# Redesigning a nanobody against a salmonid Ig-like domain

The target is an Ig-like domain-containing protein from Salmoninae, the salmon and trout subfamily, and the sequence may cover just one of its domains. The site lies mostly on β-strands, one of which pairs backbone to backbone with the nanobody's CDR3.

Target sequence: GEPSMELLLVPNEELSGSGTQKLMCSGRGFNPQIKWLSGSNQRSAADNERRMREDGHVAVTSHITVTQQEWNEGKDFICEVIDKDLQKIVRKSTSLCTGSL

Starting nanobody: QVQLQESGGGLVQAGGSLRLSCAASGNIGGIDINGWYRQAPGKERELVASITDTGLTLYADSVKGRFTISRDNAKNTVYLQMNSLKPEDTAVYYCAASTFPDDKQYNLRDIGARYWGQGTQVTVSS

The two are predicted to dock like this:
Amino acid sequence: GEPSMELLLVPNEELSGSGTQKLMCSGRGFNPQIKWLSGSNQRSAADNERRMREDGHVAVTSHITVTQQEWNEGKDFICEVIDKDLQKIVRKSTSLCTGSL
Amino acid sequence: QVQLQESGGGLVQAGGSLRLSCAASGNIGGIDINGWYRQAPGKERELVASITDTGLTLYADSVKGRFTISRDNAKNTVYLQMNSLKPEDTAVYYCAASTFPDDKQYNLRDIGARYWGQGTQVTVSS
Repeated sequence: GEPSMELLLVPNEELSGSGTQKLMCSGRGFNPQIKWLSGSNQRSAADNERRMREDGHVAVTSHITVTQQEWNEGKDFICEVIDKDLQKIVRKSTSLCTGSL
Repeated sequence: QVQLQESGGGLVQAGGSLRLSCAASGNIGGIDINGWYRQAPGKERELVASITDTGLTLYADSVKGRFTISRDNAKNTVYLQMNSLKPEDTAVYYCAASTFPDDKQYNLRDIGARYWGQGTQVTVSS
């Protein structure tokens, strides 16, 4: 069948006195690219990593660091995975309160 | 709750140009993708071009290189610049908009429009 895109978005770092929160996003596809959005603005990633997997898919992983103030204010951060070869997009958002609500 | 209004259609000679505008009003903050569709008499409506809120564009093969979709966020307006028009471009052009569901894949070749304008006629004379 046709390969599908996947997205995993997690806060992956506990903040304690440092004033920052790190977010990680991972995507998969044929030619995936990650963009980060906050409100209407794109955010620059701290790093990006691209890897060819054994099944022929490409995996990308990206991190951003946000301030504790932004995180504690409940701002939404969006990871967008775009694959121009599949002509598909997926977005997932996270914030301090992203639970069951 | 979202209203879309097209303008800029009309009659033009083959080889000419038109620019269509689509003004959005209402609760527009959730619109993630805009598109232009067209429908000629007796034919199915087809996607002509689409643009995401981050500027990613996609064009139908029949218009690639001749049409350009763009947006002006300050005016909440999406444009379709149509150059080198041909009689086969004659159609009613519809502005369309939709949203991306969270954590689900979205196919850019069919924007799954939730909102539609009323259409504007473009007629290209030979």

Every structure and every effect on binding described here comes from calculation, not from experiment. Residues are numbered sequentially along each chain, not by an antibody scheme. All substitutions are in the binder, and each variant is built on the current lead, initially the starting nanobody.

1. The first variant has tyrosine in place of Leu58, phenylalanine in place of Asp103, glutamate in place of Gln105 and valine in place of Tyr106. On the target, Leu58 touches Gln87, Asp103 salt-bridges Lys92, Gln105 hydrogen-bonds to Met5 and Lys88, and Tyr106 lies against Ile89. Put simply, the binder is predicted to stick about as before, so the lead stands. Glu105 gains a salt bridge to target Lys88, while the Lys92 bridge and the tyrosine's packing disappear, so gains and losses may cancel.

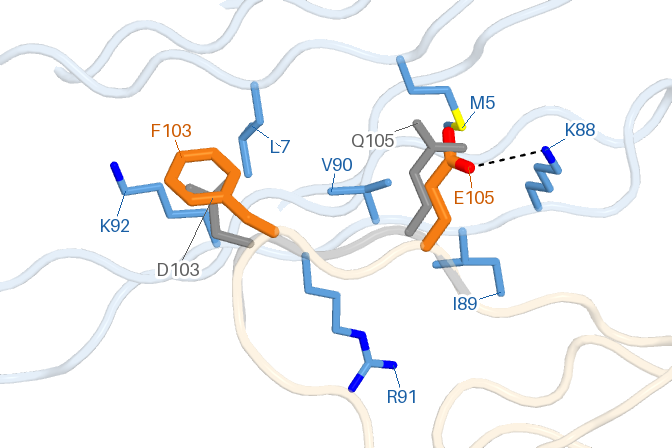
Glutamate in place of Gln105 and phenylalanine in place of Asp103, with old side chains gray, new ones orange and target residues, including Met5, Lys88 and Lys92, blue. The close-ups each come from a single predicted structure, whose polar contacts are dashed; the text counts only contacts that most of the models share.

2. Next comes valine in place of Gln105, which hydrogen-bonds to the target's Met5 backbone and to Lys88. Compared with the current lead, this produces tighter predicted binding and is carried forward. Val105 nestles against target Glu2, Pro3 and Lys88, and binder Leu108 picks up target Ile89. Nonpolar packing seems worth more here than the glutamine's hydrogen bonds.

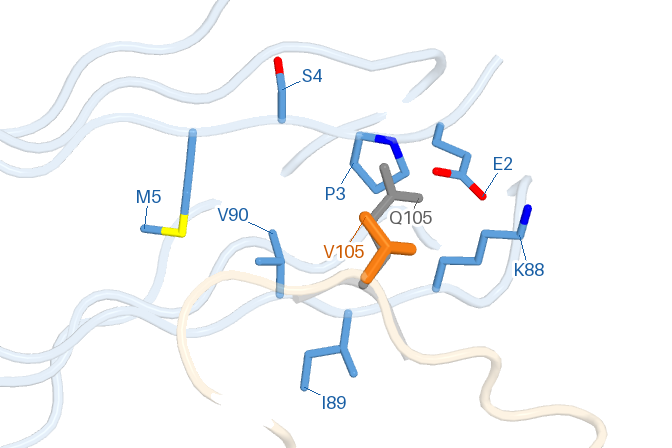
Valine in place of Gln105, beside target Glu2, Pro3, Met5 and Lys88.

3. This variant combines valine in place of Leu56, phenylalanine in place of Asp103 and tyrosine in place of Arg109. On the target, Leu56 grazes Ile82, Asp103 meets Arg91 and Lys92, and Arg109 hydrogen-bonds to Gln87. The computed effect is strongly unfavorable for binding, and the set is dropped. No reliable pose emerges, so contacts cannot tell us which substitution is responsible.

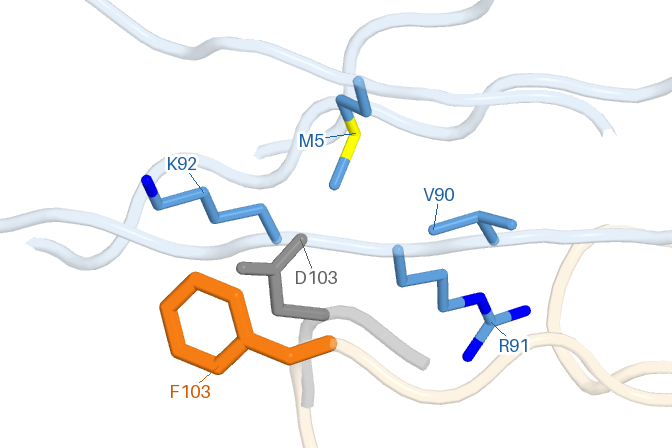
Phenylalanine in place of Asp103, beside target Val90, Arg91 and Lys92.

4. Now we have glutamate in place of Val105, which rests on target Glu2, Pro3 and Lys88. With it introduced, predicted affinity falls, and valine stays. Glu105 salt-bridges target Lys88 and hydrogen-bonds to the Met5 backbone, but leaves Glu2 and Pro3, while binder Leu108 loses target Ile89. The polar bonds probably fail to repay the cost of stripping water from a carboxylate.

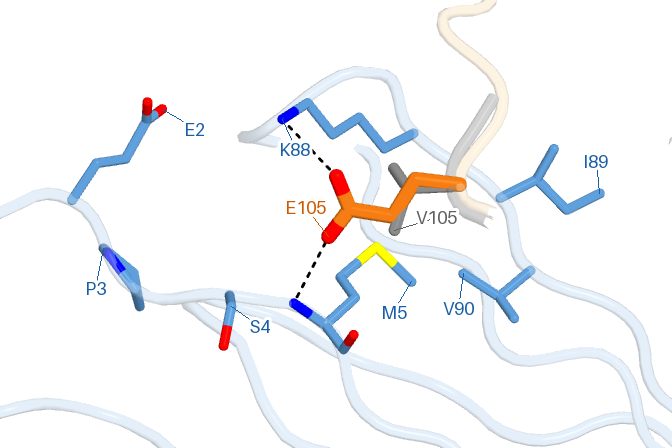
Glutamate in place of Val105, beside target Glu2, Pro3, Met5 and Lys88.

5. Here CDR3 takes leucine in place of Phe100, leucine in place of Pro101 and phenylalanine in place of Tyr106. On the target, Phe100 covers Ile89 and Arg91, Pro101 brushes Arg91, and Tyr106 pairs with the Ile89 backbone. In short, the modelled binder holds on about as before, and the lead is unchanged. Leu100 keeps the same partners, Leu101 finds no lasting contact, and Phe106 keeps the backbone bond while leaning on target Ile89. These side chains appear to have some latitude.

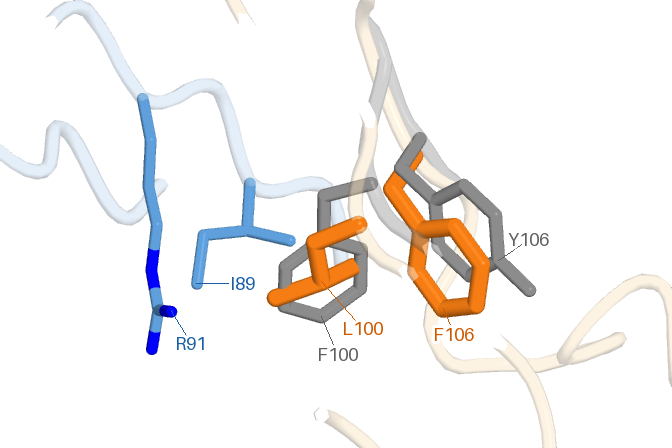
Phenylalanine in place of Tyr106 and leucine in place of Phe100, beside target Ile89 and Arg91.

6. Tyrosine goes in place of Asn107, which only skims target Gln87 and Lys88. Against the current lead, this produces much looser predicted binding and is discarded. The ring actually packs against both residues, so the contacts do not explain the loss. Its bulk might disturb the neighboring strand pairing.

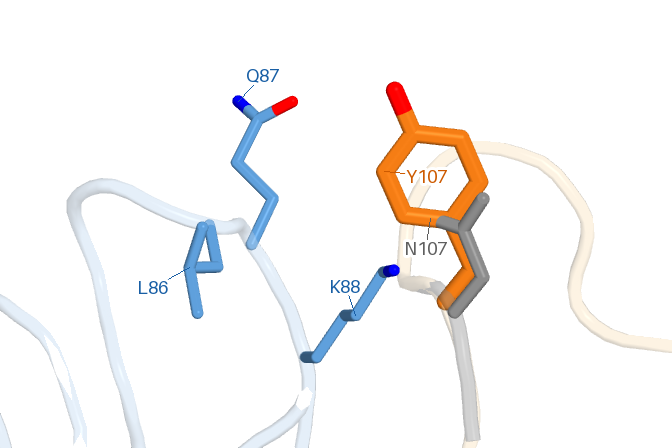
Tyrosine in place of Asn107, beside target Leu86, Gln87 and Lys88.

7. This variant has valine in place of Lys104, aspartate in place of Asn107 and threonine in place of Arg109. On the target, Lys104 grazes Ile89 and Val90, Asn107 grazes Gln87 and Lys88, and Arg109 hydrogen-bonds to Gln87. The predicted effect is favorable for binding, and all three join the lead. Val104 and Asp107 remain peripheral, and Thr109 touches target Gln87 without the hydrogen bond. Shedding positive charge plausibly suits a target strand bearing Lys88, Arg91 and Lys92, though no single substitution can be credited.

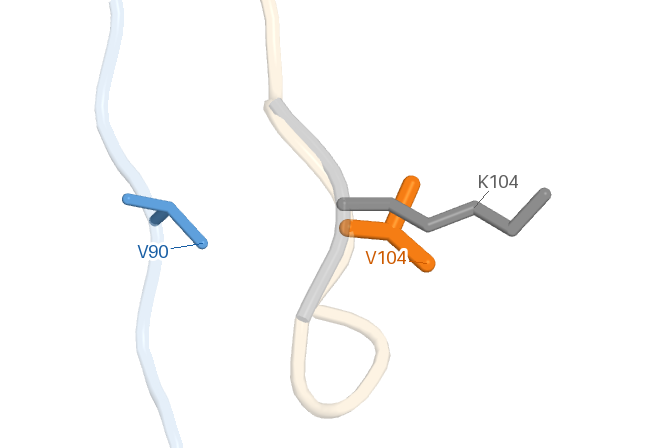
Valine in place of Lys104, beside target Val90.

8. In CDR1, leucine goes in place of Asp32, which forms a salt bridge with target Arg91. With this substitution, computed affinity falls sharply, and the lead keeps its aspartate. Leu32 hardly reaches the arginine, and binder Tyr106 no longer lies against target Ile89. In this setting, the bridge seems to be lost with little in return.

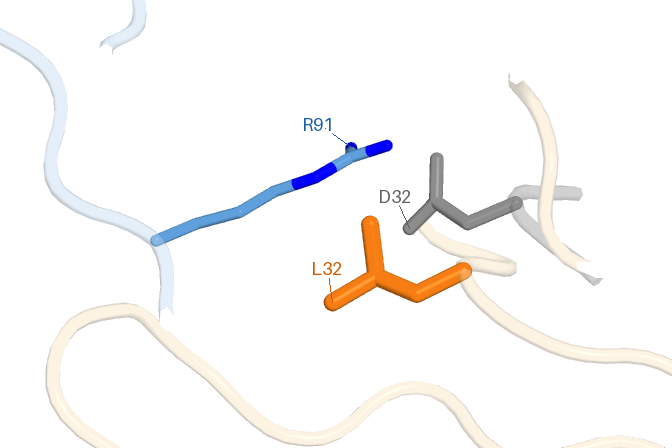
Leucine in place of Asp32, beside target Arg91.

9. Next are tryptophan in place of Asp53, aspartate in place of Thr54, tryptophan in place of Pro101 and serine in place of Thr109. On the target, Asp53 bridges to Arg91 while close to the like-charged Glu80, Thr54 touches Leu37, Pro101 brushes Arg91, and Thr109 touches Gln87. Put simply, the binder is expected to stick less tightly, and the lead stands. Trp53 trades the bridge for packing against target Leu37 and Ser40, Asp54 pairs with target Lys35 but sits near Glu80, and the other two make little contact. Losing the Arg91 bridge while still facing Glu80 with an acid may contribute.

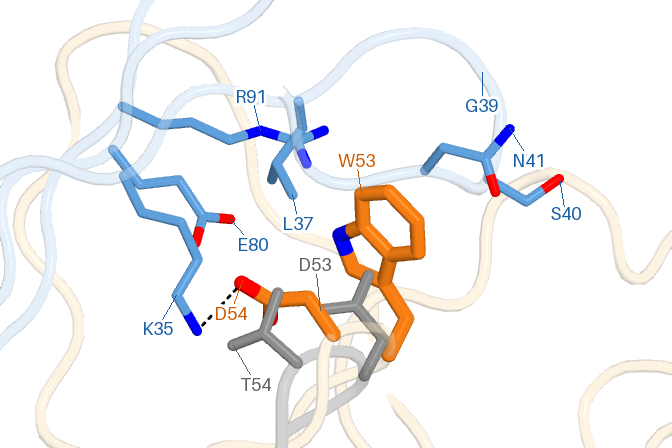
Aspartate in place of Thr54 and tryptophan in place of Asp53, beside target Lys35, Leu37, Ser40, Glu80 and Arg91.

10. Tryptophan goes in place of Thr109, which rests against target Gln87. Relative to the current lead, it produces looser modelled binding and is not kept. Trp109 retains that packing and adds a hydrogen bond to the same glutamine, so the contacts leave the decline unexplained.

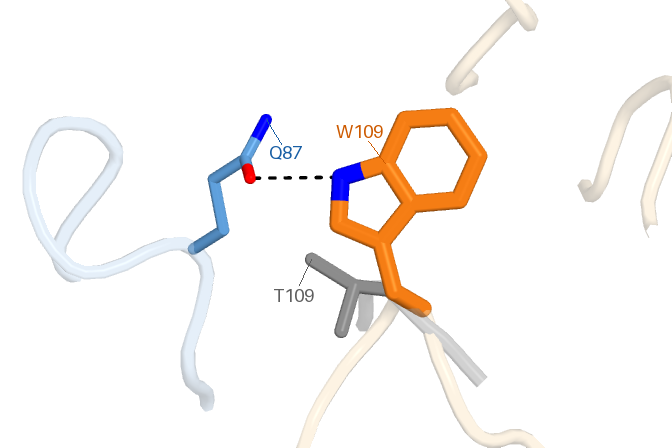
Tryptophan in place of Thr109, beside target Gln87.

11. In CDR2, valine goes in place of Leu56, which lies against target Ile82 and Lys84. The computed effect is about neutral for binding, so leucine stays. Val56 keeps Ile82 and gives up Lys84, while binder Thr54 gains hydrogen bonds to target Lys35 and Glu80, perhaps an even exchange.

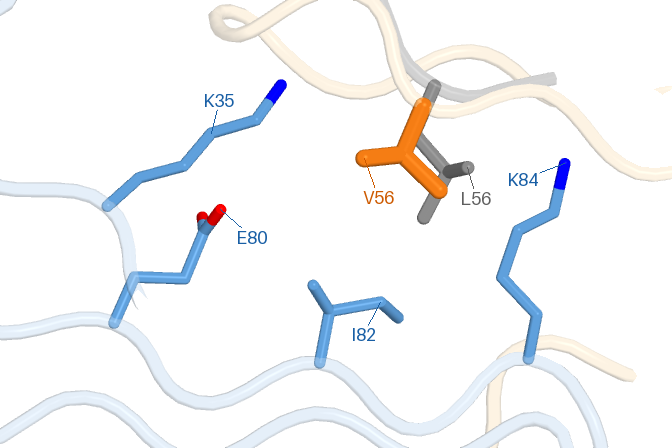
Valine in place of Leu56, beside target Lys35, Glu80, Ile82 and Lys84.

12. This variant carries glutamate in place of Asp32, lysine in place of Thr54, glutamine in place of Leu58 and tyrosine in place of Leu108. On the target, Asp32 bridges to Arg91, Thr54 touches Leu37, Leu58 touches Gln87, and Leu108 lies along Gln87 to Ile89. With these introduced, predicted affinity drops steeply, and none is kept. The binder cannot be placed with confidence, which leaves the cause open.

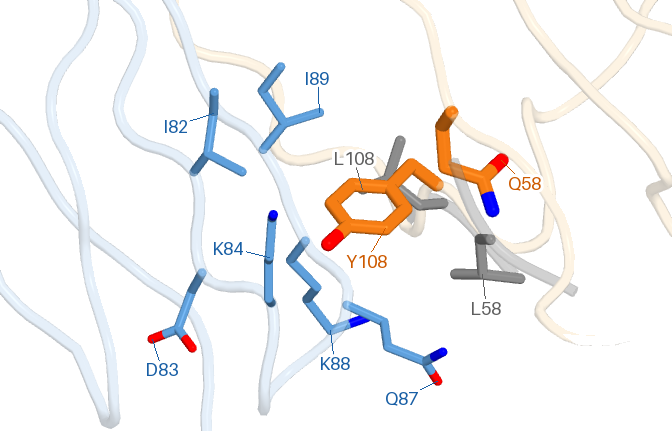
Tyrosine in place of Leu108 and glutamine in place of Leu58, beside target Ile82, Gln87, Lys88 and Ile89.

13. Here we have leucine in place of Asp32, threonine in place of Asp53, valine in place of Leu56 and arginine in place of Pro101. Both aspartates bridge to target Arg91, which Pro101 brushes, and Leu56 touches target Ile82 and Lys84. In plain terms, the set is predicted to make the binder stick more tightly, and it becomes the current lead. Leu32 now lies against target Ile89 and Arg91, Thr53 hydrogen-bonds to that arginine, and binder Ile33 and Thr52 take over from Phe100 and Tyr106 in covering Ile89. Leu32 alone is costly and Val56 alone neutral, so context matters. Possibly, removing the repulsion between Asp53 and target Glu80 lets CDR1 and CDR2 settle where the leucine can pack.

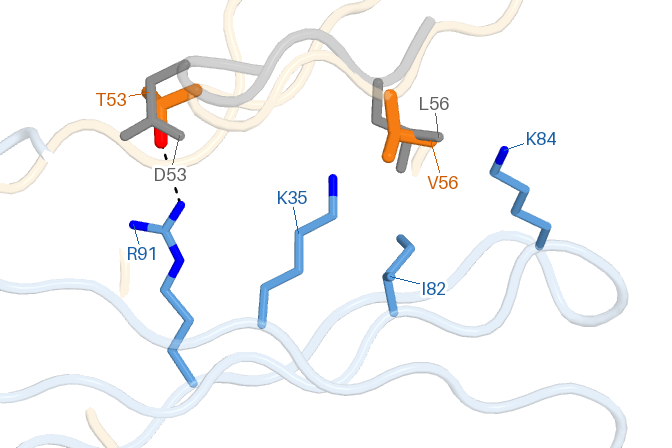
Valine in place of Leu56 and threonine in place of Asp53, beside target Lys35, Ile82, Lys84 and Arg91.

14. Serine goes in place of Gly29, a CDR1 residue with no persistent target contact. Compared with the current lead, it produces roughly equivalent predicted binding and is not adopted. The serine also stays clear of the target, which probably explains the indifference.

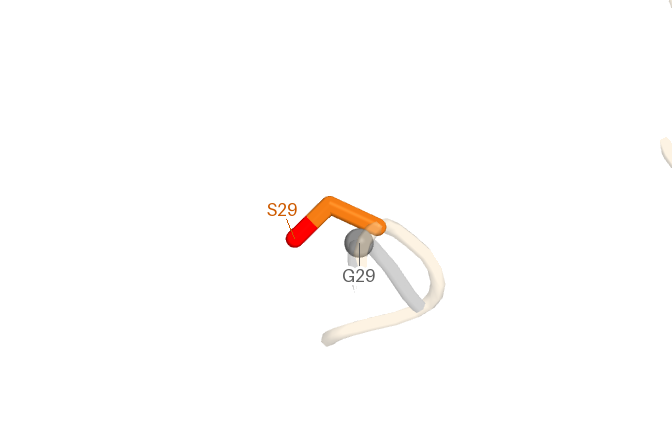
Serine in place of Gly29, with no target residue near enough to draw.

15. Now comes glycine in place of Asp103, which pairs with the target's Arg91 backbone and both touches and salt-bridges Lys92. The modelled effect is favorable for binding, and glycine enters the lead. Only the backbone bond survives, so the contacts do not account for the gain. Glycine's conformational freedom may ease the loop into its pairing.

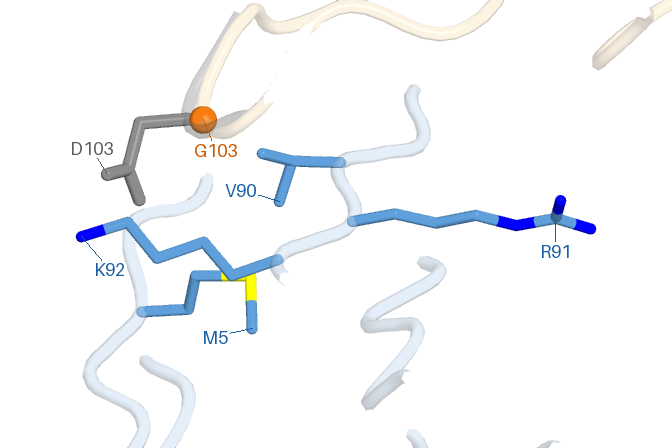
Glycine in place of Asp103, beside target Val90, Arg91 and Lys92.

16. Tyrosine goes in place of Thr52, which sits against target Ile89. With it introduced, expected affinity falls a long way, and threonine stays. Tyr52 still touches Ile89, and binder Asp107 gains a bridge to target Lys88. However, binder Ile33 loses Ile89, and Thr54 loses its bond to target Lys35 and its packing against Glu80. The ring probably wedges its neighbors away.

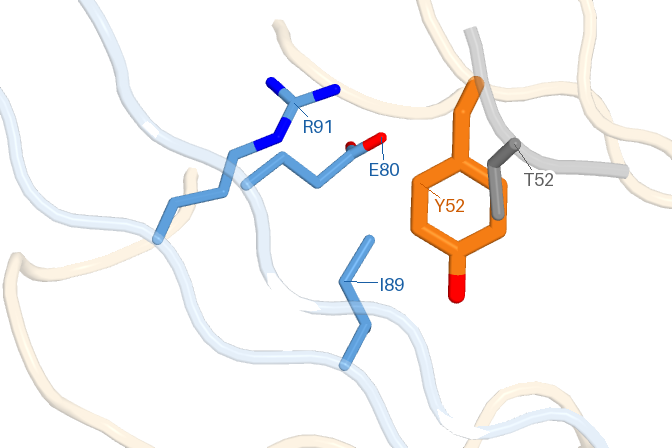
Tyrosine in place of Thr52, beside target Glu80, Ile89 and Arg91.

17. This variant has isoleucine in place of Val105, threonine in place of Tyr106 and phenylalanine in place of Leu108. Val105 touches target Glu2, Pro3, Lys88 and Val90, while the other two pair with the target backbone at Ile89 and Gln87. Put simply, the binder is predicted to stick far less tightly, and the lead stands. The backbone bonds persist, but Ile105 loses Glu2 and Pro3, and binder Ile33 and Asp107 lose packing too. Side-chain fit along the strand seems to suffer, though no one substitution can be blamed.

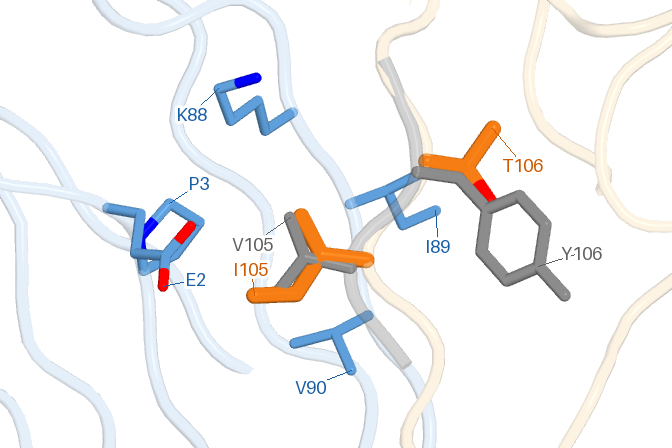
Isoleucine in place of Val105 and threonine in place of Tyr106, beside target Glu2, Pro3, Lys88, Ile89 and Val90.

18. Here we have tyrosine in place of Thr54, glutamine in place of Leu58, tryptophan in place of Phe100 and serine in place of Gly103. On the target, Thr54 engages Lys35, Leu37 and Glu80, Leu58 touches Gln87, and Phe100 and Gly103 meet Arg91. The computed effect is strongly unfavorable for binding, and the set is dropped. Crowding at binder position 54 is conceivable, but without a trustworthy pose that remains a guess.

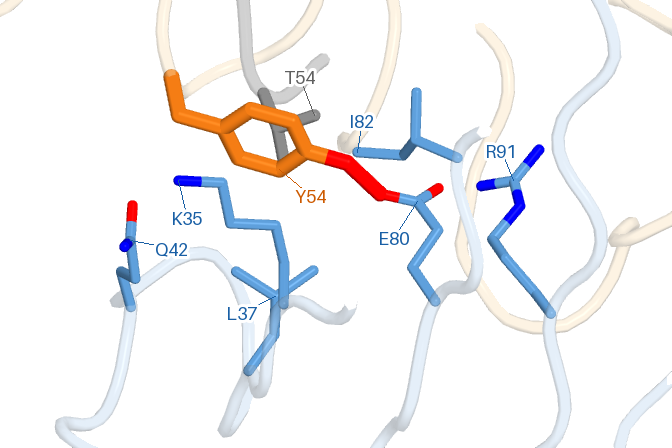
Tyrosine in place of Thr54, beside target Lys35, Leu37, Gln42 and Glu80.

The best design overall is variant 15, which has a confidently modelled interface and is predicted to bind far better than the starting nanobody. It carries the new residues Leu32, Thr53, Val56, Arg101, Gly103, Val104, Val105, Asp107 and Thr109.

Final sequence: QVQLQESGGGLVQAGGSLRLSCAASGNIGGILINGWYRQAPGKERELVASITTTGVTLYADSVKGRFTISRDNAKNTVYLQMNSLKPEDTAVYYCAASTFRDGVVYDLTDIGARYWGQGTQVTVSS

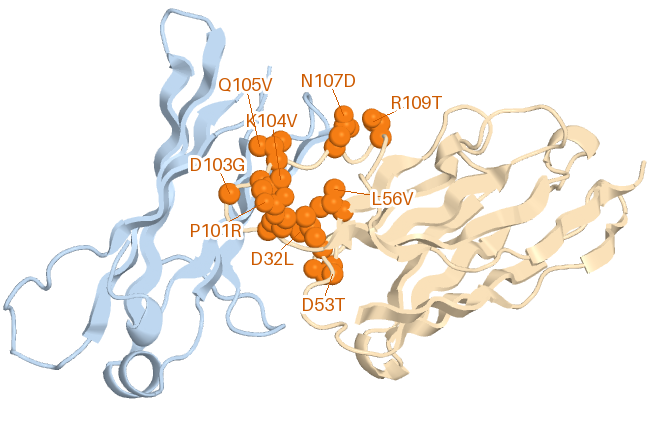
The whole final complex, with the target pale blue, the binder pale orange and the side chains that differ from the start as orange spheres.

The predictions favor a binder whose CDR3 runs along the target strand, with positions 103, 106 and 108 bonded to the backbone of target Arg91, Ile89 and Gln87, and binder Asp102 hydrogen-bonded to target Ser93. The clearest side-chain preferences in this loop are glycine at 103 and valine, over glutamine or glutamate, at 105. The best design also keeps an aromatic residue at 106 and leucine at 108, and the less positive set of Val104, Asp107 and Thr109 is favored as a group.

In CDR1 and CDR2, the predictions favor uncharged side chains of modest size. Binder Leu32, Ile33 and Thr52 surround target Ile89, Thr53 hydrogen-bonds to target Arg91, Thr54 meets target Lys35 and Glu80, and aliphatic residues at 56 and 58 cover target Ile82 and Gln87. Leucine at 32 is favored only alongside its companion substitutions, and without them aspartate does much better.

The main things to avoid are large aromatic residues at binder positions 52, 107 and 109, each of which lowers predicted affinity on its own. An added salt bridge or hydrogen bond is no assurance of a better prediction on this surface, where fit appears to count for more.